Nanobody variants against a nucleotidyltransferase: problems and solutions

The target is a nucleotidyltransferase from Bacillota, and the binder is a nanobody. Residues are numbered sequentially along each chain.

Target sequence: MDNREISERINRFVESVIPEYNPEKIVLYGSYAKGTNNENSDIDIAIIVDEVKGSFLEKEARLYKIRRNIDSNIEPILIEKNSDRSGFLNHILSYGQILFSR
Starting binder sequence: QVQLQESGGGLVQAGGSLRLSCAAAGRTSDIYSMGWFRQAPGKEREFVGTMNLRDGITYYADSVKGRFIISRDNAKNTVYLQMNSLKPEDTAVYYCAARAPGEGPYVFDFYWGQGTQVTVSS

Co-folded model of the target and the binder:
């Protein structure tokens, strides 16, 4: 599987997430964004939203249902843009690759 | 580079229909998907619908499912949004959007039109 096939799977995931989450940004981070990935690496994707309406746990679990028929290596995380207490969001934005921006 | 131009906006009574068009020009052969977002006054831009241009699969926001239909004309590199059963809450500026590969293996370029106003009167 080459980079083109991986890129297409990422794009399918992004296209599926946008209508359900109306995200501000979707960001590829981790080893794939750094170019240090191997065949066992997770595809780390952050879904950045203004706020989560309803259950955060349910909305995050839904991302795993979406990836189910696309690529099991996709590791999604849901982030509210104003909830960056650890600095994690700022960190991944410093080097991550923007997959979608509203 | 891709350039997008929307057309077809206007004033319509509730219950009516409009069809928006989005013509793509430039390097159009690489476009993955084209779709529609909208922004009502005082609100953030929100997703309306998209079409994957390789397999024709469409996705819609729940608020428009069953009322809005995306189609295309491959000969003109044009995507349409047929808006039926319009409601006052559909009033917004509608933007065409396109996604295409960028430089690098996972990079995407995003293109936006200038927007076309849709006003639905009660």
């Amino acid at each position: 599987m080459d980079n083109r096939e991986i890129s297409e799977r990422i794009n399918r995931f992004v296209e599926s997430v946008i209508p359900e989450y109306n995200p501000e940004k979707i960001v590829l981070y981790g080893s794939y964004a750094k170019g240090t990935n191997n065949e066992n690496s997770d595809i780390d994707i952050a879904i950045i939203v203004d706020e989560v309406k309803g259950s955060f746990l349910e909305k995050e679990a839904r991302l795993y249902k979406i990836r189910r028929n696309i690529d099991s290596n996709i590791e999604p995380i849901l982030i509210e843009k104003n909830s960056d207490r650890s600095g994690f969001l700022n960190h991944i934005l410093s080097y991550g690759q923007i997959l979608f921006s509203r | 580079q891709v350039q997008l131009q929307e057309s077809g906006g206007g004033l319509v009574q509730a219950g009516g229909s409009l069809r928006l068009s989005c013509a793509a020009a430039g390097r159009t052969s690489d476009i993955y998907s084209m779709g529609w977002f909208r922004q009502a006054p005082g609100k953030e831009r929100e997703f309306v619908g998209t079409m994957n241009l390789r397999d024709g699969i469409t996705y819609y926001a729940d608020s428009v499912k069953g009322r809005f239909i995306i189609s295309r004309d491959n000969a003109k590199n044009t995507v349409y949004l047929q808006m039926n059963s319009l409601k006052p809450e559909d009033t917004a500026v509608y933007y065409c959007a396109a996604r295409a590969p960028g430089e690098g293996p996972y990079v995407f370029d995003f293109y936006w039109g200038q927007g076309t106003q849709v006003t639905v009167s009660s």

All structures and binding effects described here are inferred by computation; none has been observed in an experiment.

1. Problem: Does S33->A, in CDR1, strengthen the binding of the binder to the target? Solution: No, binding is predicted to get weaker. The substitution trades a small polar side chain for a small nonpolar one. Neither the parent sequence nor the variant gives a pose that can be trusted, so there are no contacts with which to explain the result. The parent sequence keeps S33.

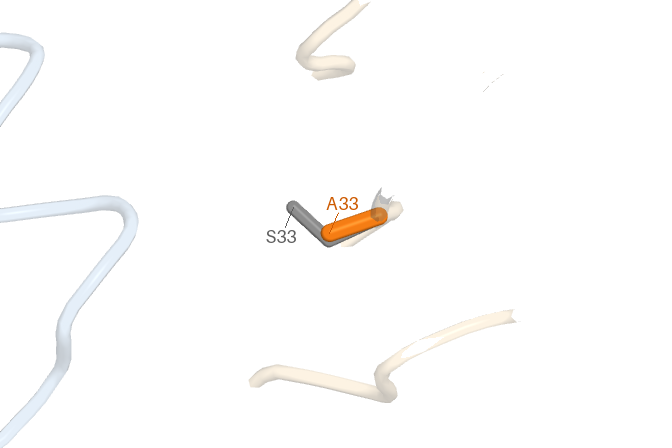
S33->A in close-up, with the old side chain in gray and the new one in orange, the old binder laid onto the new pose and no target residue near enough to be drawn. Dashes in these pictures mark polar contacts in a single prediction; the text follows the consensus of the predictions, so the two can differ.

2. Problem: Could you kindly advise me whether Y106->F, in CDR3, weakens or strengthens the grip of this binder on the target? Solution: It is predicted to strengthen it. The parent sequence has no reliable pose, but the variant has one, in which F106 lies against target residues N3, I6, S7, L28 and Y32. Phenylalanine lacks tyrosine's hydroxyl, which probably suits the greasy part of this surface, I6 and L28 above all. F106 is carried forward into the parent sequence.

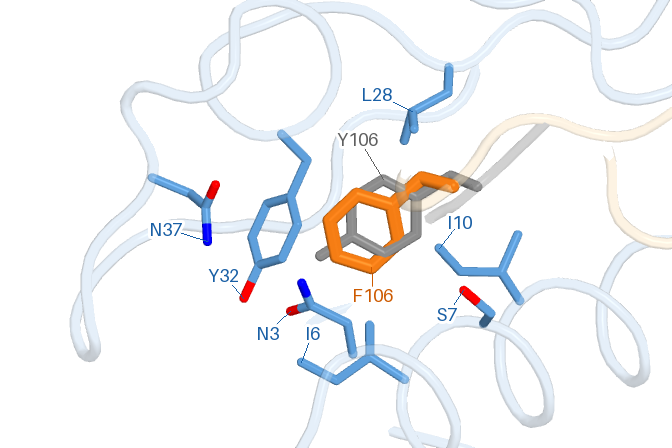
Y106->F in close-up, with target residues N3, I6, S7, I10, L28, Y32 and N37.

3. Problem: Does the binder bind the target better with S33->F? Solution: No, it is predicted to bind far worse. In the parent sequence, S33 hydrogen-bonds to target E15. With F33 the predicted complex is no longer reliable, and that contact goes with it. Phenylalanine is large and cannot hydrogen-bond through its side chain, so it is likely a poor partner for an acidic residue. The parent sequence is unchanged.

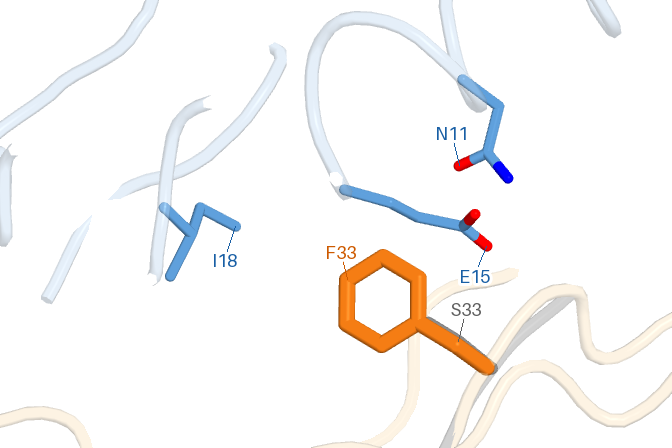
S33->F in close-up, with target residues N11, E15 and I18.

4. Problem: Does F108->L, in CDR3, make the binder–target association less stable? Solution: Yes, the association is predicted to become far less stable. F108 sits against target S7, I10, N11 and L99, and with leucine there the model finds no dependable pose. Leucine is also greasy, but it is smaller and has no aromatic ring, so it may fill this site less well in the present parent sequence, which retains F108.

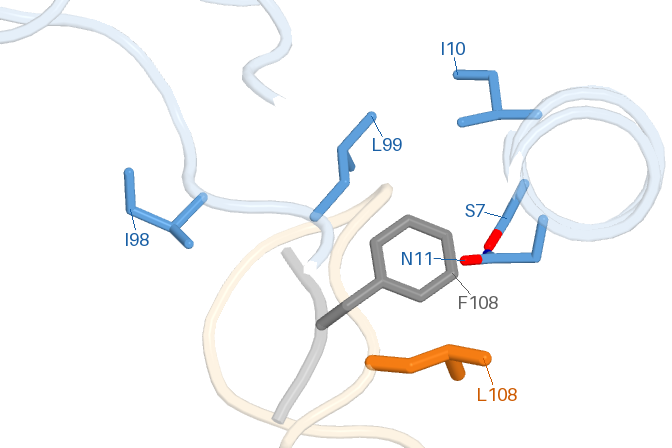
F108->L in close-up, with target residues S7, I10, N11, I98 and L99.

5. Problem: Do F106->Y and F108->Y together strengthen the binding of the binder to the target? Solution: No, binding is predicted to get weaker. Y106 gains a hydrogen bond to target N3 and keeps most of its neighbors. Y108 gains hydrogen bonds to the side chain and backbone of S7 but no longer touches I10. Elsewhere, binder R99 loses its contact with V14, while binder Y32 gains one with E15. On paper this looks like a fair exchange, so the contacts do not explain the drop, nor can it be assigned to either tyrosine. Both phenylalanines stay.

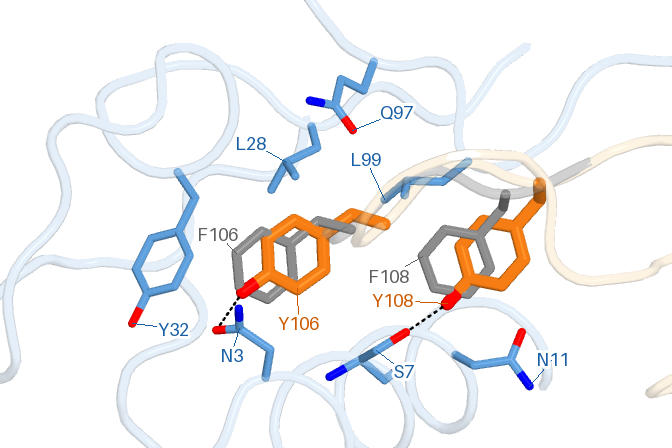
F106->Y and F108->Y in close-up, with target residues N3, S7, N11, L28, Y32, Q97 and L99.

6. Problem: Could you kindly advise me whether N52->Y, in CDR2, combined with F108->N weakens or strengthens the grip of this binder on the target? Solution: It is predicted to weaken it greatly. N52 touches target E15 and hydrogen-bonds to it, while F108 covers S7, I10, N11 and L99. The variant has no trustworthy pose, so both sets of contacts are lost. Putting polar asparagine where a greasy ring meets L99 is a likely problem, but the pair was tried together and the blame cannot be divided. Neither substitution is kept.

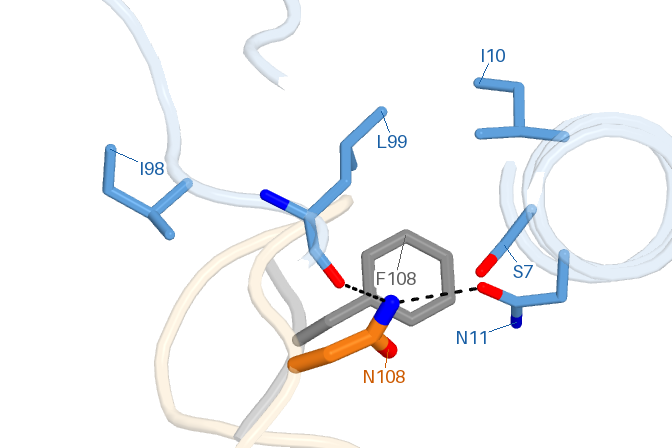
F108->N in close-up, with target residues S7, I10, N11, I98 and L99.

7. Problem: Does the binder bind the target better with F106->L? Solution: No, it is predicted to bind far worse. F106 rests on target N3, I6, S7, L28 and Y32, and with L106 the pose can no longer be relied on. The smaller, non-aromatic leucine perhaps covers too little of this broad patch, on which the parent sequence seems to lean. F106 remains.

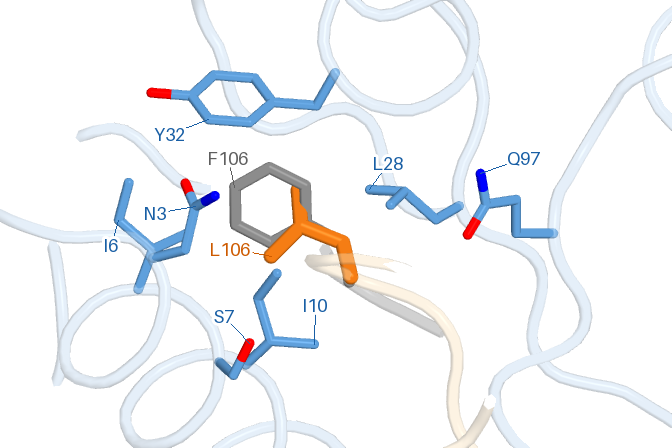
F106->L in close-up, with target residues N3, I6, S7, I10, L28, Y32 and Q97.

8. Problem: Does F110->Q, in CDR3, make the binder–target association less stable? Solution: No, the association is predicted to become far more stable. Both F110 and Q110 lie against target F100, so the local contact hardly changes. Elsewhere, binder Y32 and R99 now touch E15, but Y32 leaves N11, N52 loses its hydrogen bond to E15, the backbone of F47 loses one to N22, and R54 comes near the like-charged R4. These mixed changes do not account for so large a gain. Q110 joins the parent sequence.

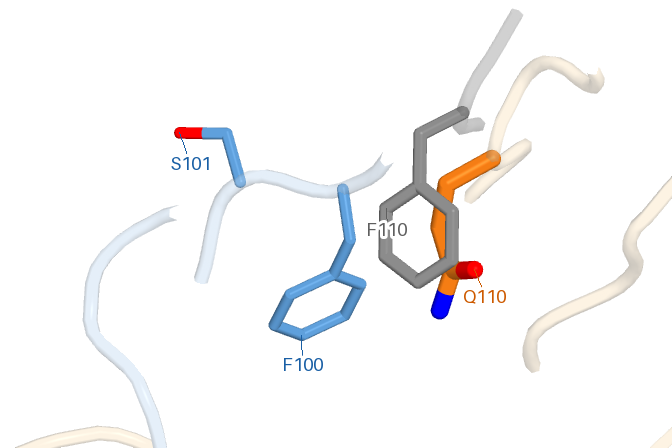
F110->Q in close-up, with target residues F100 and S101.

9. Problem: Do Y32->S, in CDR1, and F108->Y together strengthen the binding of the binder to the target? Solution: No, binding is predicted to stay about the same. Y32 lies on target E8, R12 and E15, whereas S32 hydrogen-bonds to N11 and E15. Y108 keeps the neighbors of F108: S7, E8 and N11. Farther off, salt bridges from binder R54 to E8 and from R99 to E15 disappear, while binder E44 gains one with K81. Gains and losses may roughly cancel. The parent sequence keeps Y32 and F108.

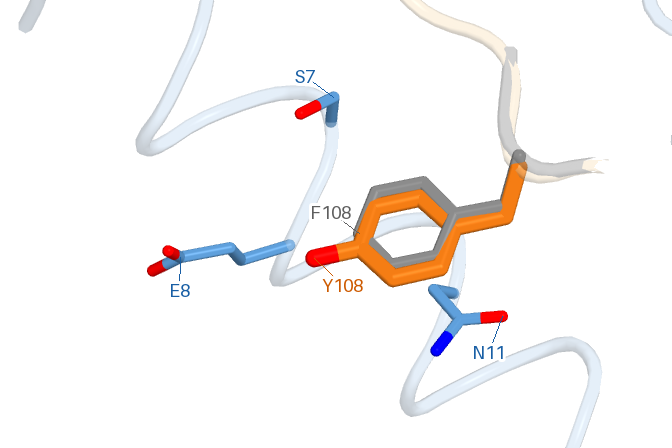
F108->Y in close-up, with target residues S7, E8 and N11.

10. Problem: Could you kindly advise me whether R99->W, in CDR3, combined with F108->L weakens or strengthens the grip of this binder on the target? Solution: It is predicted to strengthen it. R99 forms a salt bridge with target E15 and hydrogen bonds to N11 and the backbone of L99. W99 keeps only the last of these, but now lies on I18 and F100, where a large aromatic side chain plausibly fits well. L108 touches N11 and L99. The pose also shifts, bringing binder D30 into a salt bridge with R4 and Y32 into a hydrogen bond with S7. The credit belongs to the pair, and both substitutions are carried forward.

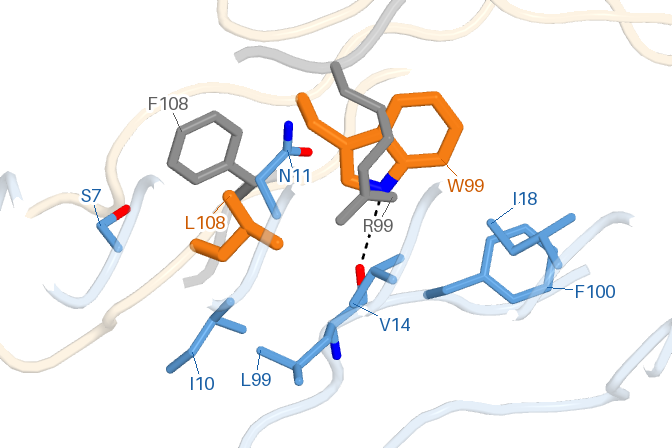
R99->W and F108->L in close-up, with target residues S7, I10, N11, V14, I18, L99 and F100.

11. Problem: Does the binder bind the target better with S33->G and D55->E, the latter in CDR2? Solution: No, it is predicted to bind far worse. S33 hydrogen-bonds to target N11 and E15, and D55 forms a salt bridge with R12. The variant yields no dependable pose. Glycine has no side chain with which to replace serine's hydrogen bonds, a likely handicap. Glutamate keeps the negative charge but is longer, and its share of the loss is unknown. S33 and D55 both stay.

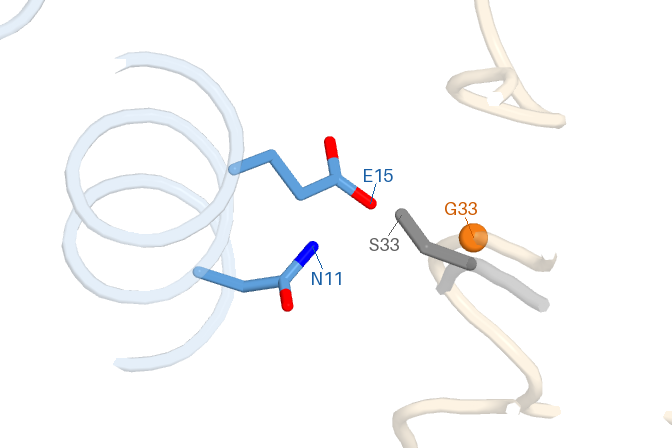
S33->G in close-up, with target residues N11 and E15.

12. Problem: Does D30->Y, in CDR1, make the binder–target association less stable? Solution: No, its stability is predicted to be about the same. D30 forms a salt bridge with target R4, and Y30 instead lies against that same arginine. Binder Y32 also gains a hydrogen bond to the backbone of E8. An aromatic ring can sit favorably on an arginine, which may make up for the lost charge pairing. With no clear gain, D30 is retained.

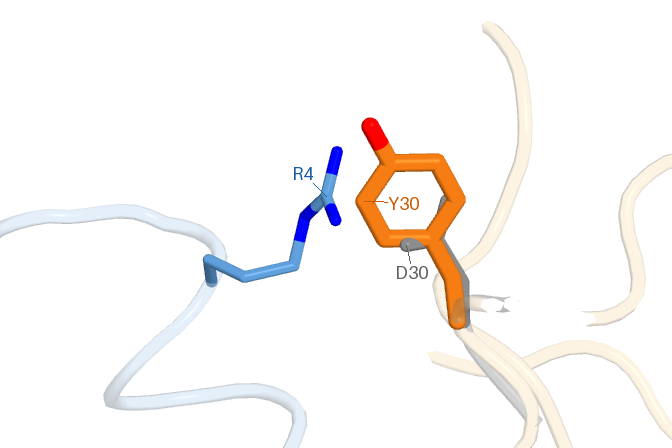
D30->Y in close-up, with target residue R4.

13. Problem: Does L108->S strengthen the binding of the binder to the target? Solution: No, binding is predicted to get far weaker. L108 touches target N11 and L99, while S108 only hydrogen-bonds to N11. The pose shifts as well, costing the salt bridge between binder D30 and R4 and the contacts of binder Y32 with S7. Small, polar serine probably cannot replace leucine's greasy contact with L99. L108 stays in the parent sequence.

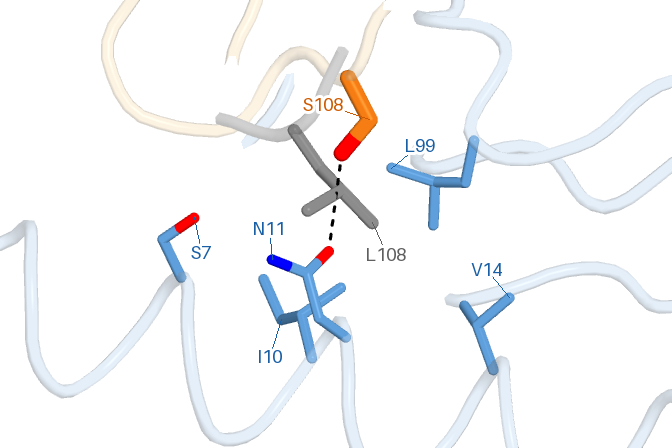
L108->S in close-up, with target residues S7, I10, N11, V14 and L99.

14. Problem: Could you kindly advise me whether N52->W weakens or strengthens the grip of this binder on the target? Solution: It is predicted to weaken it greatly. N52 lies against target E15 and hydrogen-bonds to it, and with W52 no reliable pose remains. Tryptophan is much bulkier than asparagine, so it may not fit in the same space. N52 is kept.

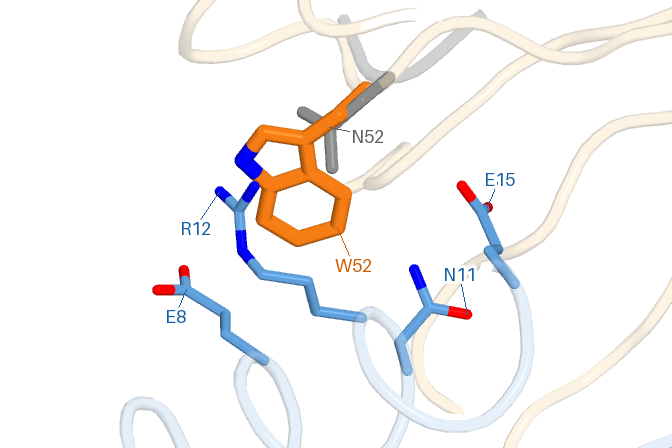
N52->W in close-up, with target residues E8, N11, R12 and E15.

15. Problem: Does the binder bind the target better with D55->V? Solution: No, it is predicted to bind far worse. D55 forms a salt bridge with target R12. Valine is uncharged and cannot, and the model loses its confidence in the pose. Losing the negative charge opposite an arginine is the likely reason. The parent sequence still carries D55.

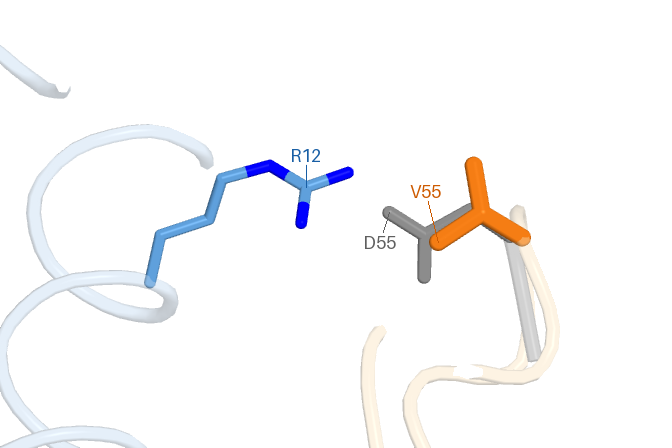
D55->V in close-up, the variant laid onto the earlier design's pose, with target residue R12.

16. Problem: Does F106->L, now alongside W99, L108 and Q110, make the binder–target association less stable? Solution: No, its stability is predicted to be about the same. In this parent sequence F106 touches only target Q97, and L106 does likewise. With so little resting on the side chain, its exact shape probably matters less than it did in the earlier pose. F106 stays, as leucine offers no clear gain.

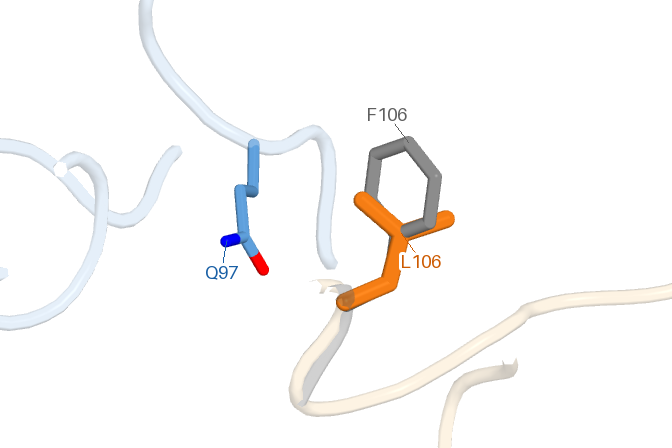
F106->L in close-up, with target residue Q97.

17. Problem: Does S33->P strengthen the binding of the binder to the target? Solution: No, binding is predicted to get far weaker. S33 hydrogen-bonds to target N11 and E15, and the variant has no pose worth trusting. Proline's side chain cannot form hydrogen bonds, which probably costs the binder both contacts. S33 remains.

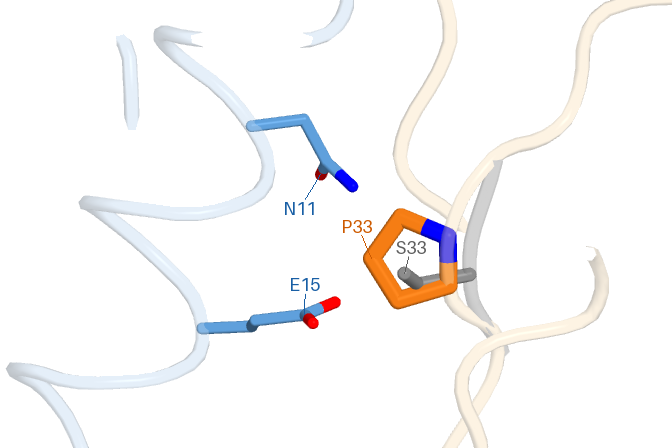
S33->P in close-up, the variant laid onto the earlier design's pose, with target residues N11 and E15.

The best design overall is therefore the parent sequence after variant 10, carrying Y106->F, F110->Q, R99->W and F108->L. It is predicted to bind far better than the starting binder, and its modelled interface is a confident one.

Final binder sequence: QVQLQESGGGLVQAGGSLRLSCAAAGRTSDIYSMGWFRQAPGKEREFVGTMNLRDGITYYADSVKGRFIISRDNAKNTVYLQMNSLKPEDTAVYYCAAWAPGEGPFVLDQYWGQGTQVTVSS

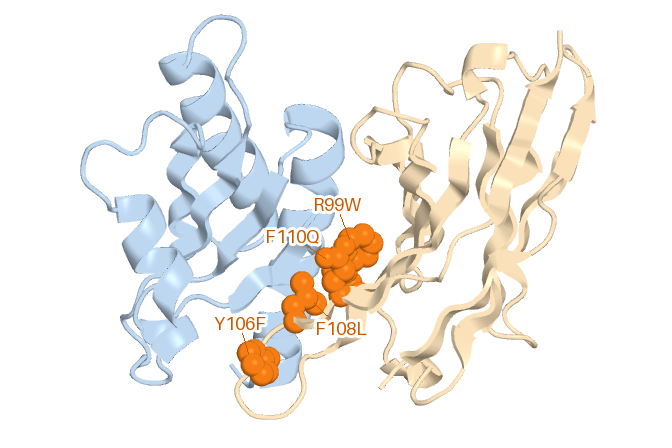
The whole final complex, with the target in pale blue, the binder in pale orange, and the side chains that differ from the start as orange spheres.

What does this target want from a binder? The predictions favor small polar or acidic side chains facing its charged helix. Position 33 wants serine, to hydrogen-bond with target N11 and E15: alanine, phenylalanine and proline each lose, as does glycine when paired with D55->E. Position 52 wants asparagine beside E15, and tryptophan is to be avoided. Position 55 wants aspartate opposite R12. Valine fails there, while glutamate remains unresolved.

CDR3 supplies the greasy contacts. Tryptophan at 99, lying on I18 and F100, and leucine at 108, near L99, are favored as a pair. Leucine at 108 fails without W99 in an earlier parent sequence, and serine fails even with it. Position 106 prefers phenylalanine to tyrosine at the start, but accepts leucine once the pose has shifted. Glutamine at 110 is strongly favored over phenylalanine, for reasons the contacts leave open. Position 30 is tolerant, since aspartate and tyrosine both engage R4 and rank alike.